# Shaping a nanobody against a bacterial RNA-binding protein

A phenylalanine on a helix is the most distinctive residue of this site, an aromatic ring amid aliphatic, polar and charged side chains. It belongs to our target, a bacterial RNA-binding protein.

Target sequence: MMEVYINDDFIKLQQVLKLARLVDEGSQAKFVINEGLVKLNGNICTQRGKKVVPGDKVYYDGNTVTVLKK

Starting nanobody: QLQLVESGGGLVQPGGSLRLSCEASGFTLSRNLIGWYRQAPGKQRELVAYITTGGNITYADSVKGRFTISRDNAKNTVYLQMNSLRPEDTAIYYCAKIEISRGSNNRIYWGKGTPVTVSS

The predicted pose of the binder on its target:
């Protein structure tokens, strides 16, 4: 179980993957999201700019990331 | 030499079932991220299901509960069992090896595709 804390009301899906260190760079984030390998709240999401809010769960490659507010 | 060969497509009535197979050669299928994609006429290719090296499985929302991905390591083959088929499942189905690497070396190796038509 991984957690990412944000100060803002949301964070973009691609940034969740980078902050959780599940991808090395933006091009990897774009690739895995566009190809449908990432789930947001149990559903495949292909929008790398999708707004992710506190309480949301992002799943990729056997890892679940819970986004939380500081 | 890396190859992915799909089979098992065909014409089927709504509510029917098909089992697609993808035989891999030139690499060990169970040590790779393998997916099934489909492309309907006039649409972009979309993920249907994938299985990771660790055995974690993901399905597209539109097929969850109806399709099952599995693999047979002895045969170096991945399967897609498709139940309760609908006309909107009509597409060419592709097996894919999904390669995610450091740097910009991400790529997908595609099979030739096997057509599936769901029609009365």
């Amino acid at each position: 179980m991984m957690e990412v804390y944000i100060n803002d009301d949301f964070i973009k899906l691609q940034q969740v993957l980078k902050l959780a260190r599940l991808v090395d760079e933006g091009s990897q984030a774009k690739f895995v999201i566009n190809e449908g390998l990432v789930k947001l709240n149990g559903n495949i999401c292909t929008q790398r700019g999708k707004k992710v809010v506190p309480g949301d769960k992002v799943y990729y490659d056997g890892n679940t990331v819970t986004v939380l507010k500081k | 030499q890396l190859q992915l060969v799909e089979s098992g497509g065909g014409l089927v009535q709504p509510g029917g079932s098909l089992r697609l197979s993808c035989e891999a050669s030139g690499f060990t299928l169970s040590r790779n991220l393998i997916g099934w994609y489909r492309q309907a006429p006039g649409k972009q290719r979309e993920l249907v299901a994938y299985i990771t090296t660790g055995g974690n499985i993901t399905y597209a929302d539109s097929v969850k509960g109806r399709f099952t991905i599995s693999r047979d390591n002895a045969k170096n083959t991945v399967y897609l069992q498709m139940n309760s088929l609908r006309p909107e499942d009509t597409a060419i189905y592709y097996c894919a090896k999904i390669e995610i690497s450091r740097g910009s070396n991400n790529r997908i190796y595609w099979g030739k595709g096997t057509p599936v038509t769901v029609s009365s």

All structures and binding outcomes here are predictions, with no measured affinities behind them. Residues are numbered sequentially along each chain, not by an antibody scheme. Each variant is built on the baseline, the best design so far, and compared with it. CDR1, CDR2 and CDR3 are the binder's variable loops.

## S101A

Ser101 sits in CDR3, and its contacts are unknown because the starting design cannot be reliably placed on the target. Compared with that baseline, S101A produces tighter predicted binding and is kept.

A defined complex emerges, with the Ala101 backbone hydrogen-bonded to target Gln28. Since this bond needs no side chain, alanine may help by favoring a suitable loop shape.

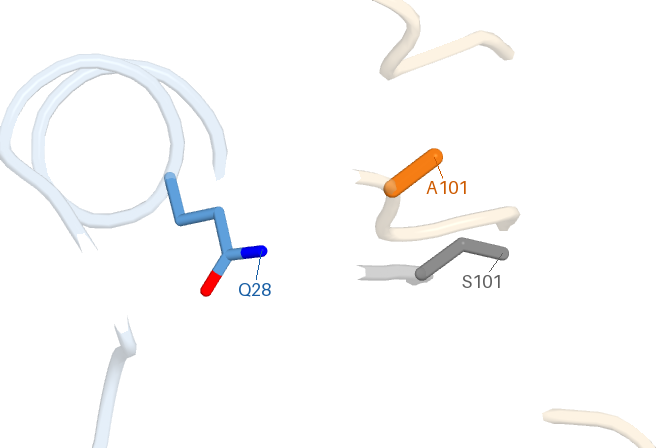
S101A beside target Gln28, with the old side chain gray, the new one orange and the target blue. In every panel, a dashed line is a polar contact in that particular model; only those that persist from model to model count as bonds in the text.

## R102H/N106L

In CDR3, Arg102 forms a salt bridge with target Asp24, while Asn106 touches target Phe31 and hydrogen-bonds to the Ser27 backbone. Here R102H/N106L is examined. Predicted binding is greatly diminished, and the baseline stands.

No reliable binding geometry remains. Histidine is mostly uncharged and leucine's side chain cannot hydrogen-bond, so either change could remove a polar anchor.

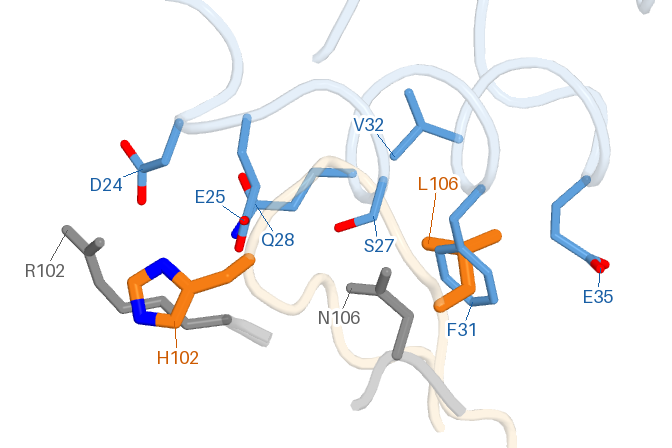
R102H/N106L overlaid on the baseline pose, near target Asp24, Ser27 and Phe31.

## Y50F/T58W/Y59W

In CDR2, Tyr50 rests on target Leu37 and hydrogen-bonds to its backbone. Binder Thr58 touches target Lys39, to which binder Tyr59 makes a backbone hydrogen bond. Should the binder carry Y50F/T58W/Y59W, its affinity is predicted to fall, so the changes are dropped.

The pose becomes uncertain. The lost hydroxyl or either bulky tryptophan could be responsible.

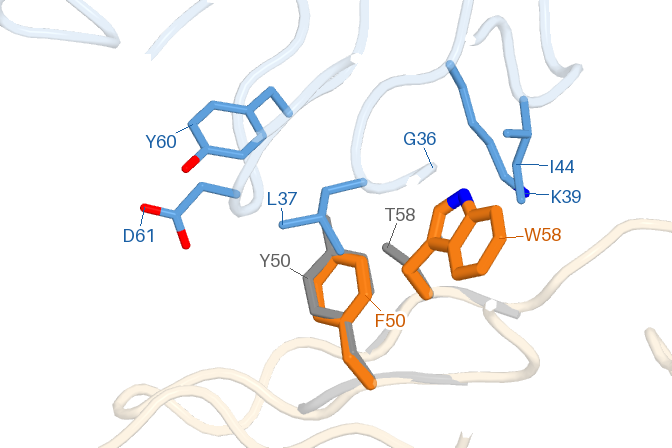
Y50F and T58W overlaid on the baseline pose, near target Leu37 and Lys39.

## T58D

Binder Thr58, lying against target Lys39, now changes alone. There is reason to expect that T58D makes binding stronger, and it joins the baseline.

Asp58 forms a salt bridge with that lysine. The charge pairing apparently outweighs the contacts lost between binder Asn56 and target Gly62, and between binder Ile98 and target Leu37.

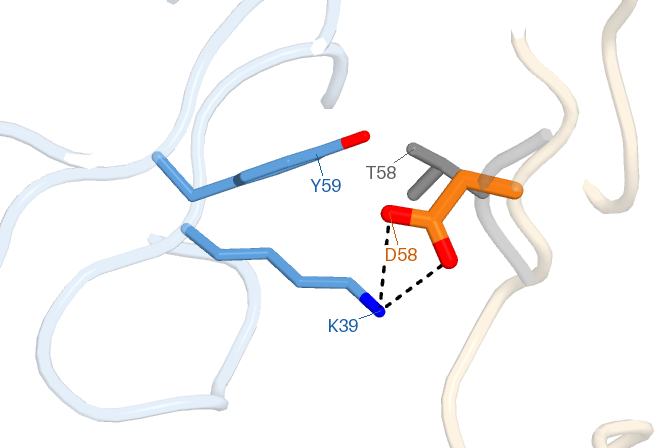
T58D with target Lys39 and Tyr59.

## D58G/N106V

Binder Asp58 pairs with target Lys39, and binder Asn106 meets target Ser27 and Phe31. The D58G/N106V variant's computed affinity decreases sharply, and it is set aside.

It has no dependable pose. Glycine cannot make the salt bridge, nor valine a side-chain hydrogen bond, and either loss may matter.

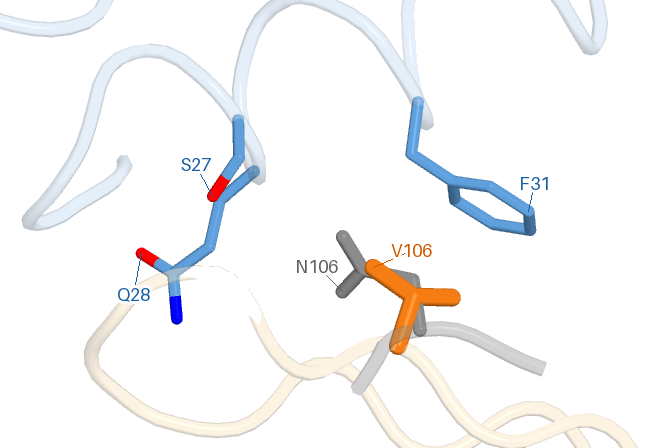
N106V with target Ser27, Gln28 and Phe31.

## N56L/G103T/I108Y

Asn56 in CDR2 grazes target Asp61 and Gly62. In CDR3, the Gly103 backbone hydrogen-bonds to target Glu25, and Ile108 lies against target Phe31 and Glu35. For N56L/G103T/I108Y, the affinity prediction points steeply down, leaving the baseline unchanged.

The binder cannot be placed with confidence. Threonine may restrict a turn that glycine allows, or tyrosine may crowd the helix, but the effects are not separated.

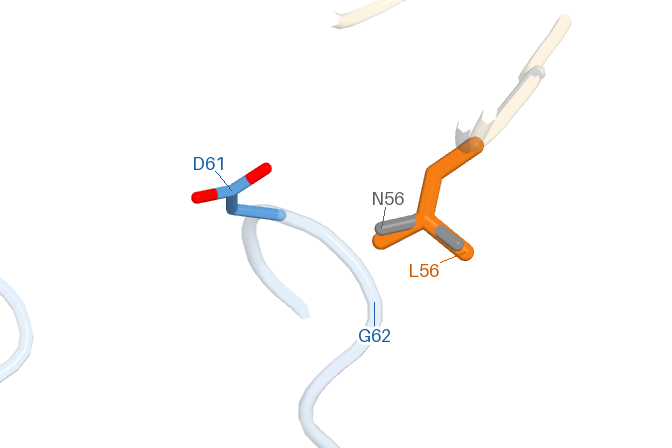
N56L overlaid on the baseline pose, beside target Asp61 and Gly62.

## L33K/N56I

Leu33 in CDR1 lightly brushes target Leu37, as binder Asn56 does target Asp61 and Gly62. Against the baseline, L33K/N56I produces looser predicted binding and is not kept.

Lys33 gains a hydrogen bond to target Tyr60 and a salt bridge with target Asp61, while Ile56 makes only marginal contact. The new bonds may not repay the cost of stripping water from a lysine near a hydrophobic surface.

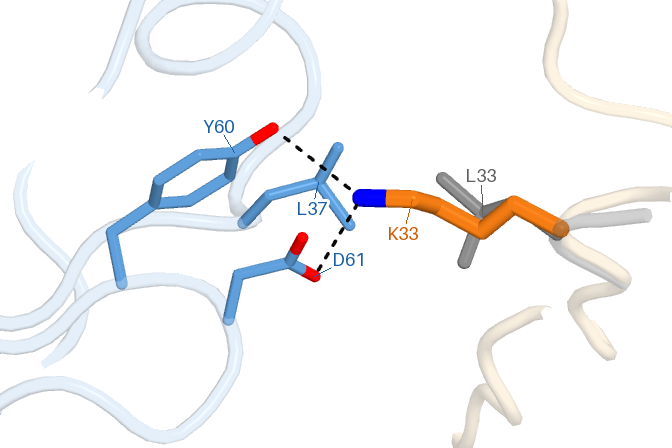
L33K with target Leu37, Tyr60 and Asp61.

## T53S/E99V

Thr53 in CDR2 has no lasting target contact, and Glu99 in CDR3 only skims target Phe31. We next examine T53S/E99V. Modelled binding is enhanced, and both changes carry forward.

Contacts at these positions stay as they were, though binder Asp58 now also packs against target Lys39. They explain little of the gain; removing a negative charge near an acidic site is one possibility.

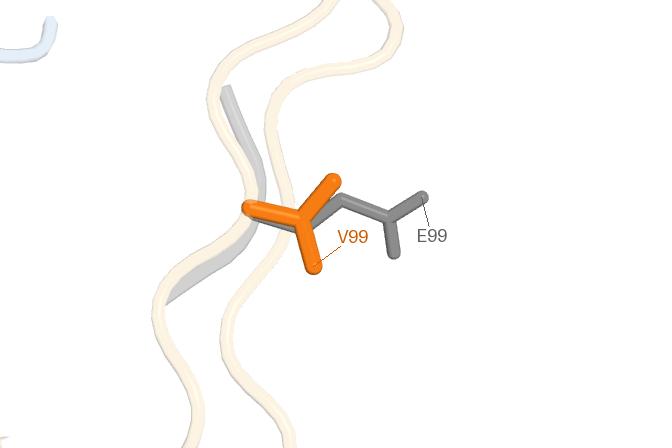
E99V, with no target residue close enough to be drawn.

## T52N/I100V

Thr52 in CDR2 just reaches target Asp61, while Ile100 in CDR3 sits against Gln28, Phe31 and Val32 of the target helix. Should the binder carry T52N/I100V, its affinity is expected to rise. Both changes are adopted.

Asn52 hydrogen-bonds to target Asp61, Val100 keeps the helix contacts, and binder Asp58 gains contact with target Tyr59. The hydrogen bond is a plausible cause, though valine may also contribute.

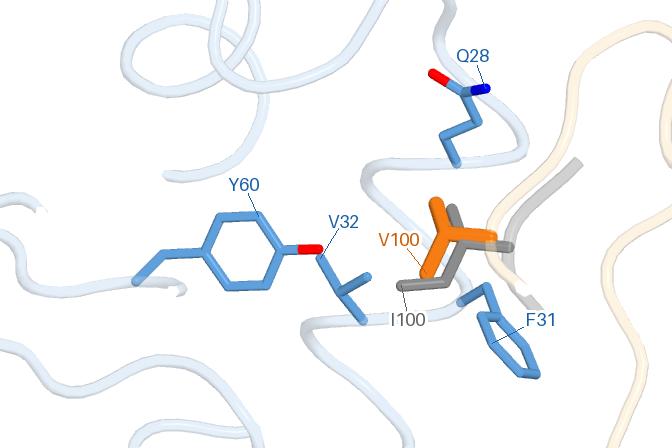
I100V with target Gln28, Phe31, Val32 and Tyr60.

## Y50H/A101K

Binder Tyr50 leans on target Leu37, and the backbone of binder Ala101 bonds to target Gln28. There is reason to expect that Y50H/A101K makes binding weaker, so the baseline holds.

Both contacts survive, but binder Asp58 parts from target Tyr59. Histidine may cover leucine less well, or lysine may be too large for its place in the loop.

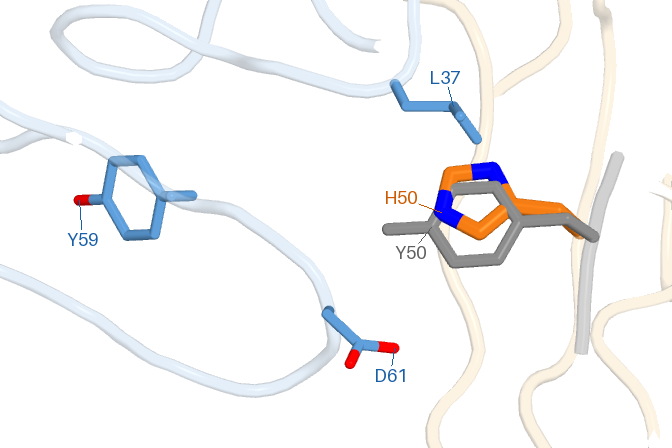
Y50H with target Leu37, Tyr59 and Asp61.

## L29V/N56L/I108V

Leu29 in CDR1 makes no steady contact, binder Asn56 now rests on target Gly62, and binder Ile108 meets target Phe31 and Glu35. The L29V/N56L/I108V variant's predicted affinity increases, making it the baseline.

Val29 stays off the interface, Leu56 lies against target Asp61, and Val108 keeps isoleucine's partners. Binder Leu47 and Ile98 gain contact with target Gly36 and Leu37, respectively. Binder Asp58 loses its packing against target Lys39 and Tyr59, and binder Asn106 its bond to target Ser27.

The interface may be settling toward better hydrophobic packing. N56L is evidently tolerable here, which suggests that G103T or I108Y drove the earlier decline.

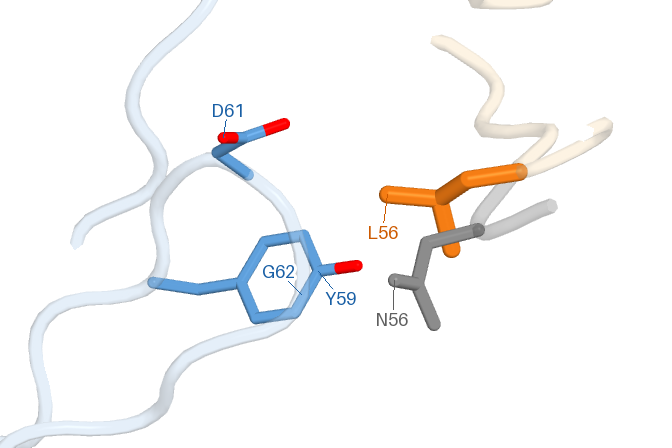
N56L with target Tyr59, Asp61 and Gly62.

## A101H

Binder Ala101 holds target Gln28 through a backbone hydrogen bond. For A101H, the affinity prediction points down, and alanine stays.

His101 preserves that bond, but the one between binder Asn52 and target Asp61 disappears. A larger side chain may shift the binder enough to disturb CDR2, which also fits the A101K-containing variant.

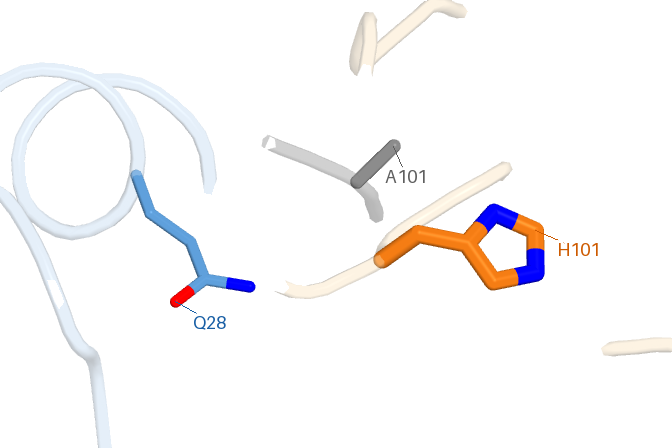
A101H with target Gln28.

## Y50S/L56W

In CDR2, Tyr50 covers target Leu37 and Leu56 touches target Asp61. Relative to the baseline, Y50S/L56W produces much looser predicted binding and is discarded.

Ser50 makes no stable contact, and Trp56 lies against target Gly62 instead. Uncovering Leu37 is a likely cost, although tryptophan's bulk may add to it.

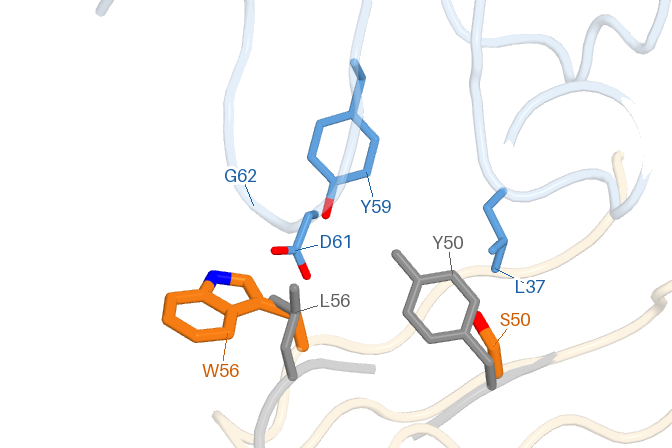
Y50S/L56W with target Leu37, Tyr59, Asp61 and Gly62.

## D58Y

Binder Asp58 still forms its salt bridge with target Lys39. Here D58Y is examined alone. Computed binding is severely diminished, so aspartate remains.

No trustworthy pose is found. Tyrosine removes the charge and adds a large ring, suggesting that this position suits a compact, negative partner for the lysine.

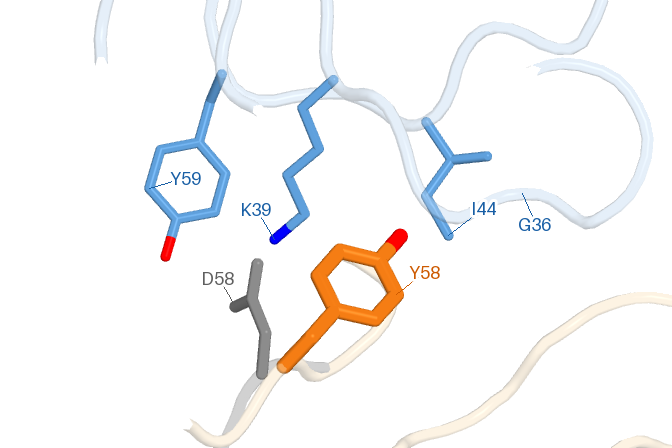
D58Y overlaid on the baseline pose, with target Gly36, Lys39, Ile44 and Tyr59.

## D58E/N106K

Binder Asp58 pairs with target Lys39, and binder Asn106 rests on target Phe31. Should the binder carry D58E/N106K, its modelled affinity will fall. Neither change is kept.

Glu58 retains the salt bridge and adds packing and a hydrogen bond with target Tyr59, while Lys106 spans target Ser27, Gln28 and Phe31. However, binder Leu47 loses target Leu37, and binder Ala101 loses its bond to Gln28. Longer side chains may gain local contacts while displacing others.

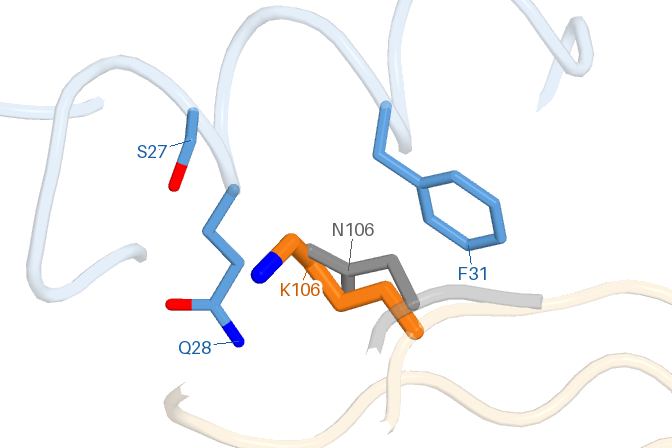
N106K with target Ser27, Gln28 and Phe31.

## D58N/N105S

These changes replace binder Asp58, the partner of target Lys39, and Asn105 in CDR3, which has no persistent contact. D58N/N105S can be expected to make binding weaker, and the baseline is retained.

Asn58 offers the lysine only a hydrogen bond, and Ser105 stays unengaged. Elsewhere, binder Asp61 forms a salt bridge with that lysine, binder Tyr37 and Gly103 gain hydrogen bonds to target Glu35 and Ser27, and binder Leu33 loses target Leu37. Neutralizing position 58 probably costs more than the rearrangement returns.

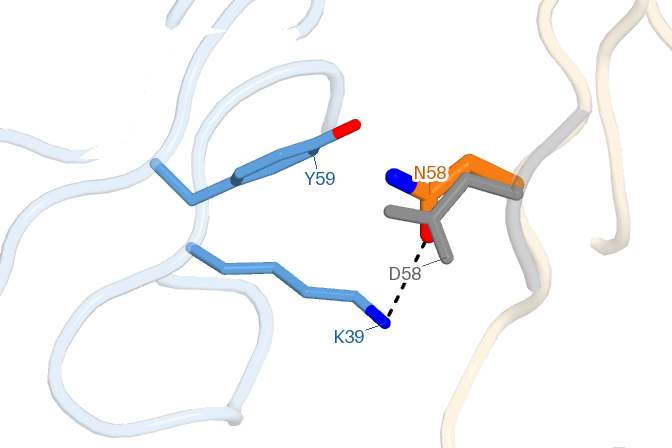
D58N with target Lys39 and Tyr59.

## L33I/V99M

Binder Leu33 now sits against target Leu37, while binder Val99 grazes target Phe31. The L33I/V99M variant's predicted affinity decreases greatly, and it is dropped.

Ile33 loses steady contact, and Met99 remains marginal. Isoleucine branches closer to the backbone than leucine, so shape may matter as much as hydrophobicity, though methionine could share the blame.

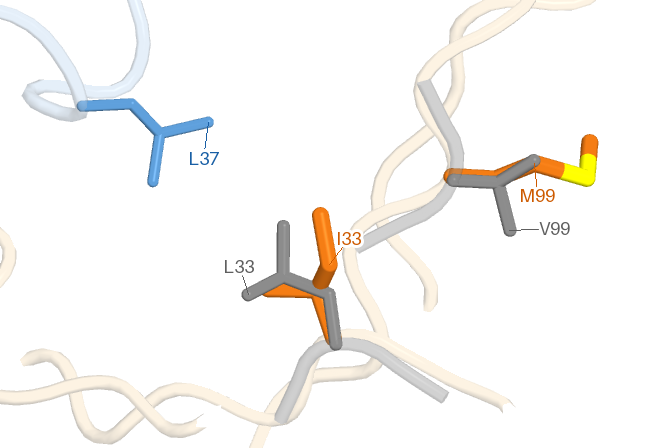
L33I/V99M with target Leu37.

## N52K

Binder Asn52 hydrogen-bonds to target Asp61. For N52K, the affinity prediction is essentially flat, and asparagine stays.

Lys52 lies against the same aspartate and forms a salt bridge. The costs of desolvating and ordering a flexible lysine may cancel the added attraction.

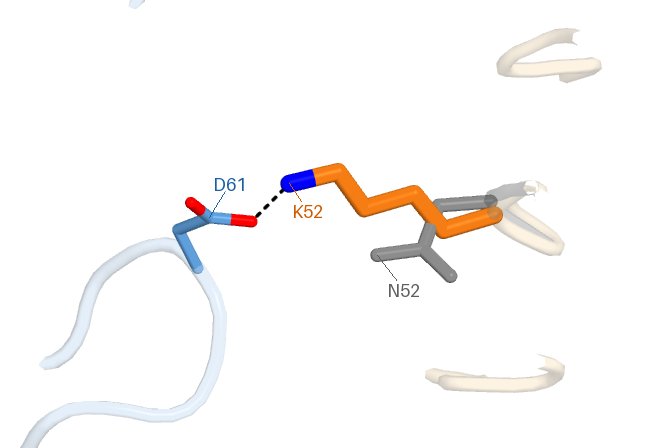
N52K with target Asp61.

## I98W/R107M

In CDR3, Ile98 contacts both target Phe31 and Leu37, while Arg107 only brushes Phe31. Compared with the baseline, I98W/R107M produces far looser predicted binding and is not adopted.

Trp98 keeps those partners and adds packing and a hydrogen bond with target Glu35, which also gains a salt bridge to binder Arg45. Met107 stays peripheral, but binder Val108 loses Phe31. The large indole may disrupt the fit around that ring, although losing arginine's charge could also matter.

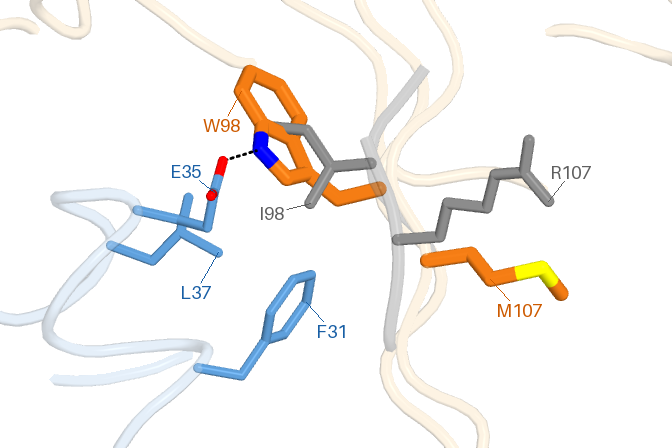
I98W/R107M with target Phe31, Glu35 and Leu37.

## What this target wants from a binder

The best design carries L29V/T52N/T53S/N56L/T58D/E99V/I100V/S101A/I108V. It is predicted to bind far better than the start, with a confidently modelled interface.

Final sequence: QLQLVESGGGLVQPGGSLRLSCEASGFTVSRNLIGWYRQAPGKQRELVAYINSGGLIDYADSVKGRFTISRDNAKNTVYLQMNSLRPEDTAIYYCAKIVVARGSNNRVYWGKGTPVTVSS

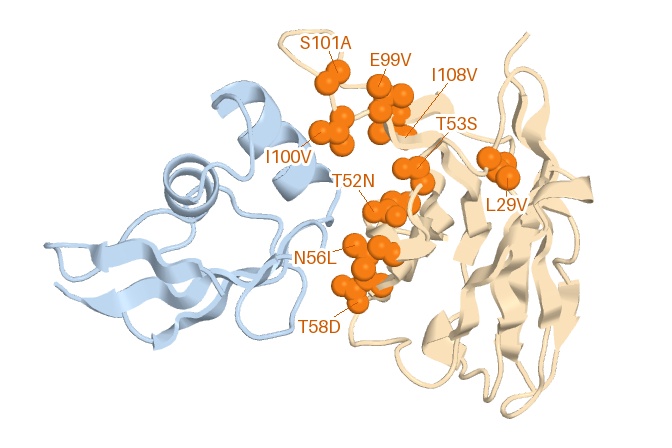
The whole final complex, target pale blue and binder pale orange, with side chains that differ from the start as orange spheres.

The predictions favor a close hydrophobic fit around target Phe31 and Leu37. Binder Ile98, Val100 and Val108 bring modest aliphatic side chains to Phe31, joined by Asn106. Binder Leu33, Leu47, Ile98 and the aromatic Tyr50 cover Leu37.

Around this center, they favor matched polar partners. Single changes support a short acidic residue at binder position 58, facing target Lys39, and a small alanine at 101, whose backbone bonds to target Gln28. At binder position 52, asparagine and lysine serve target Asp61 about equally. Binder Arg102 pairs with target Asp24, while the Gly103 backbone and framework Tyr37 bond to target Glu25 and Glu35, though none of these is tested alone.

The predictions argue against removing the charge at binder position 58 or enlarging 101. Less directly, combined changes warn against bulky rings at 98 and 108, and against uncovering target Leu37 at binder positions 33 and 50. An added hydrogen bond or salt bridge is no guarantee of tighter predicted binding, especially when existing packing is lost.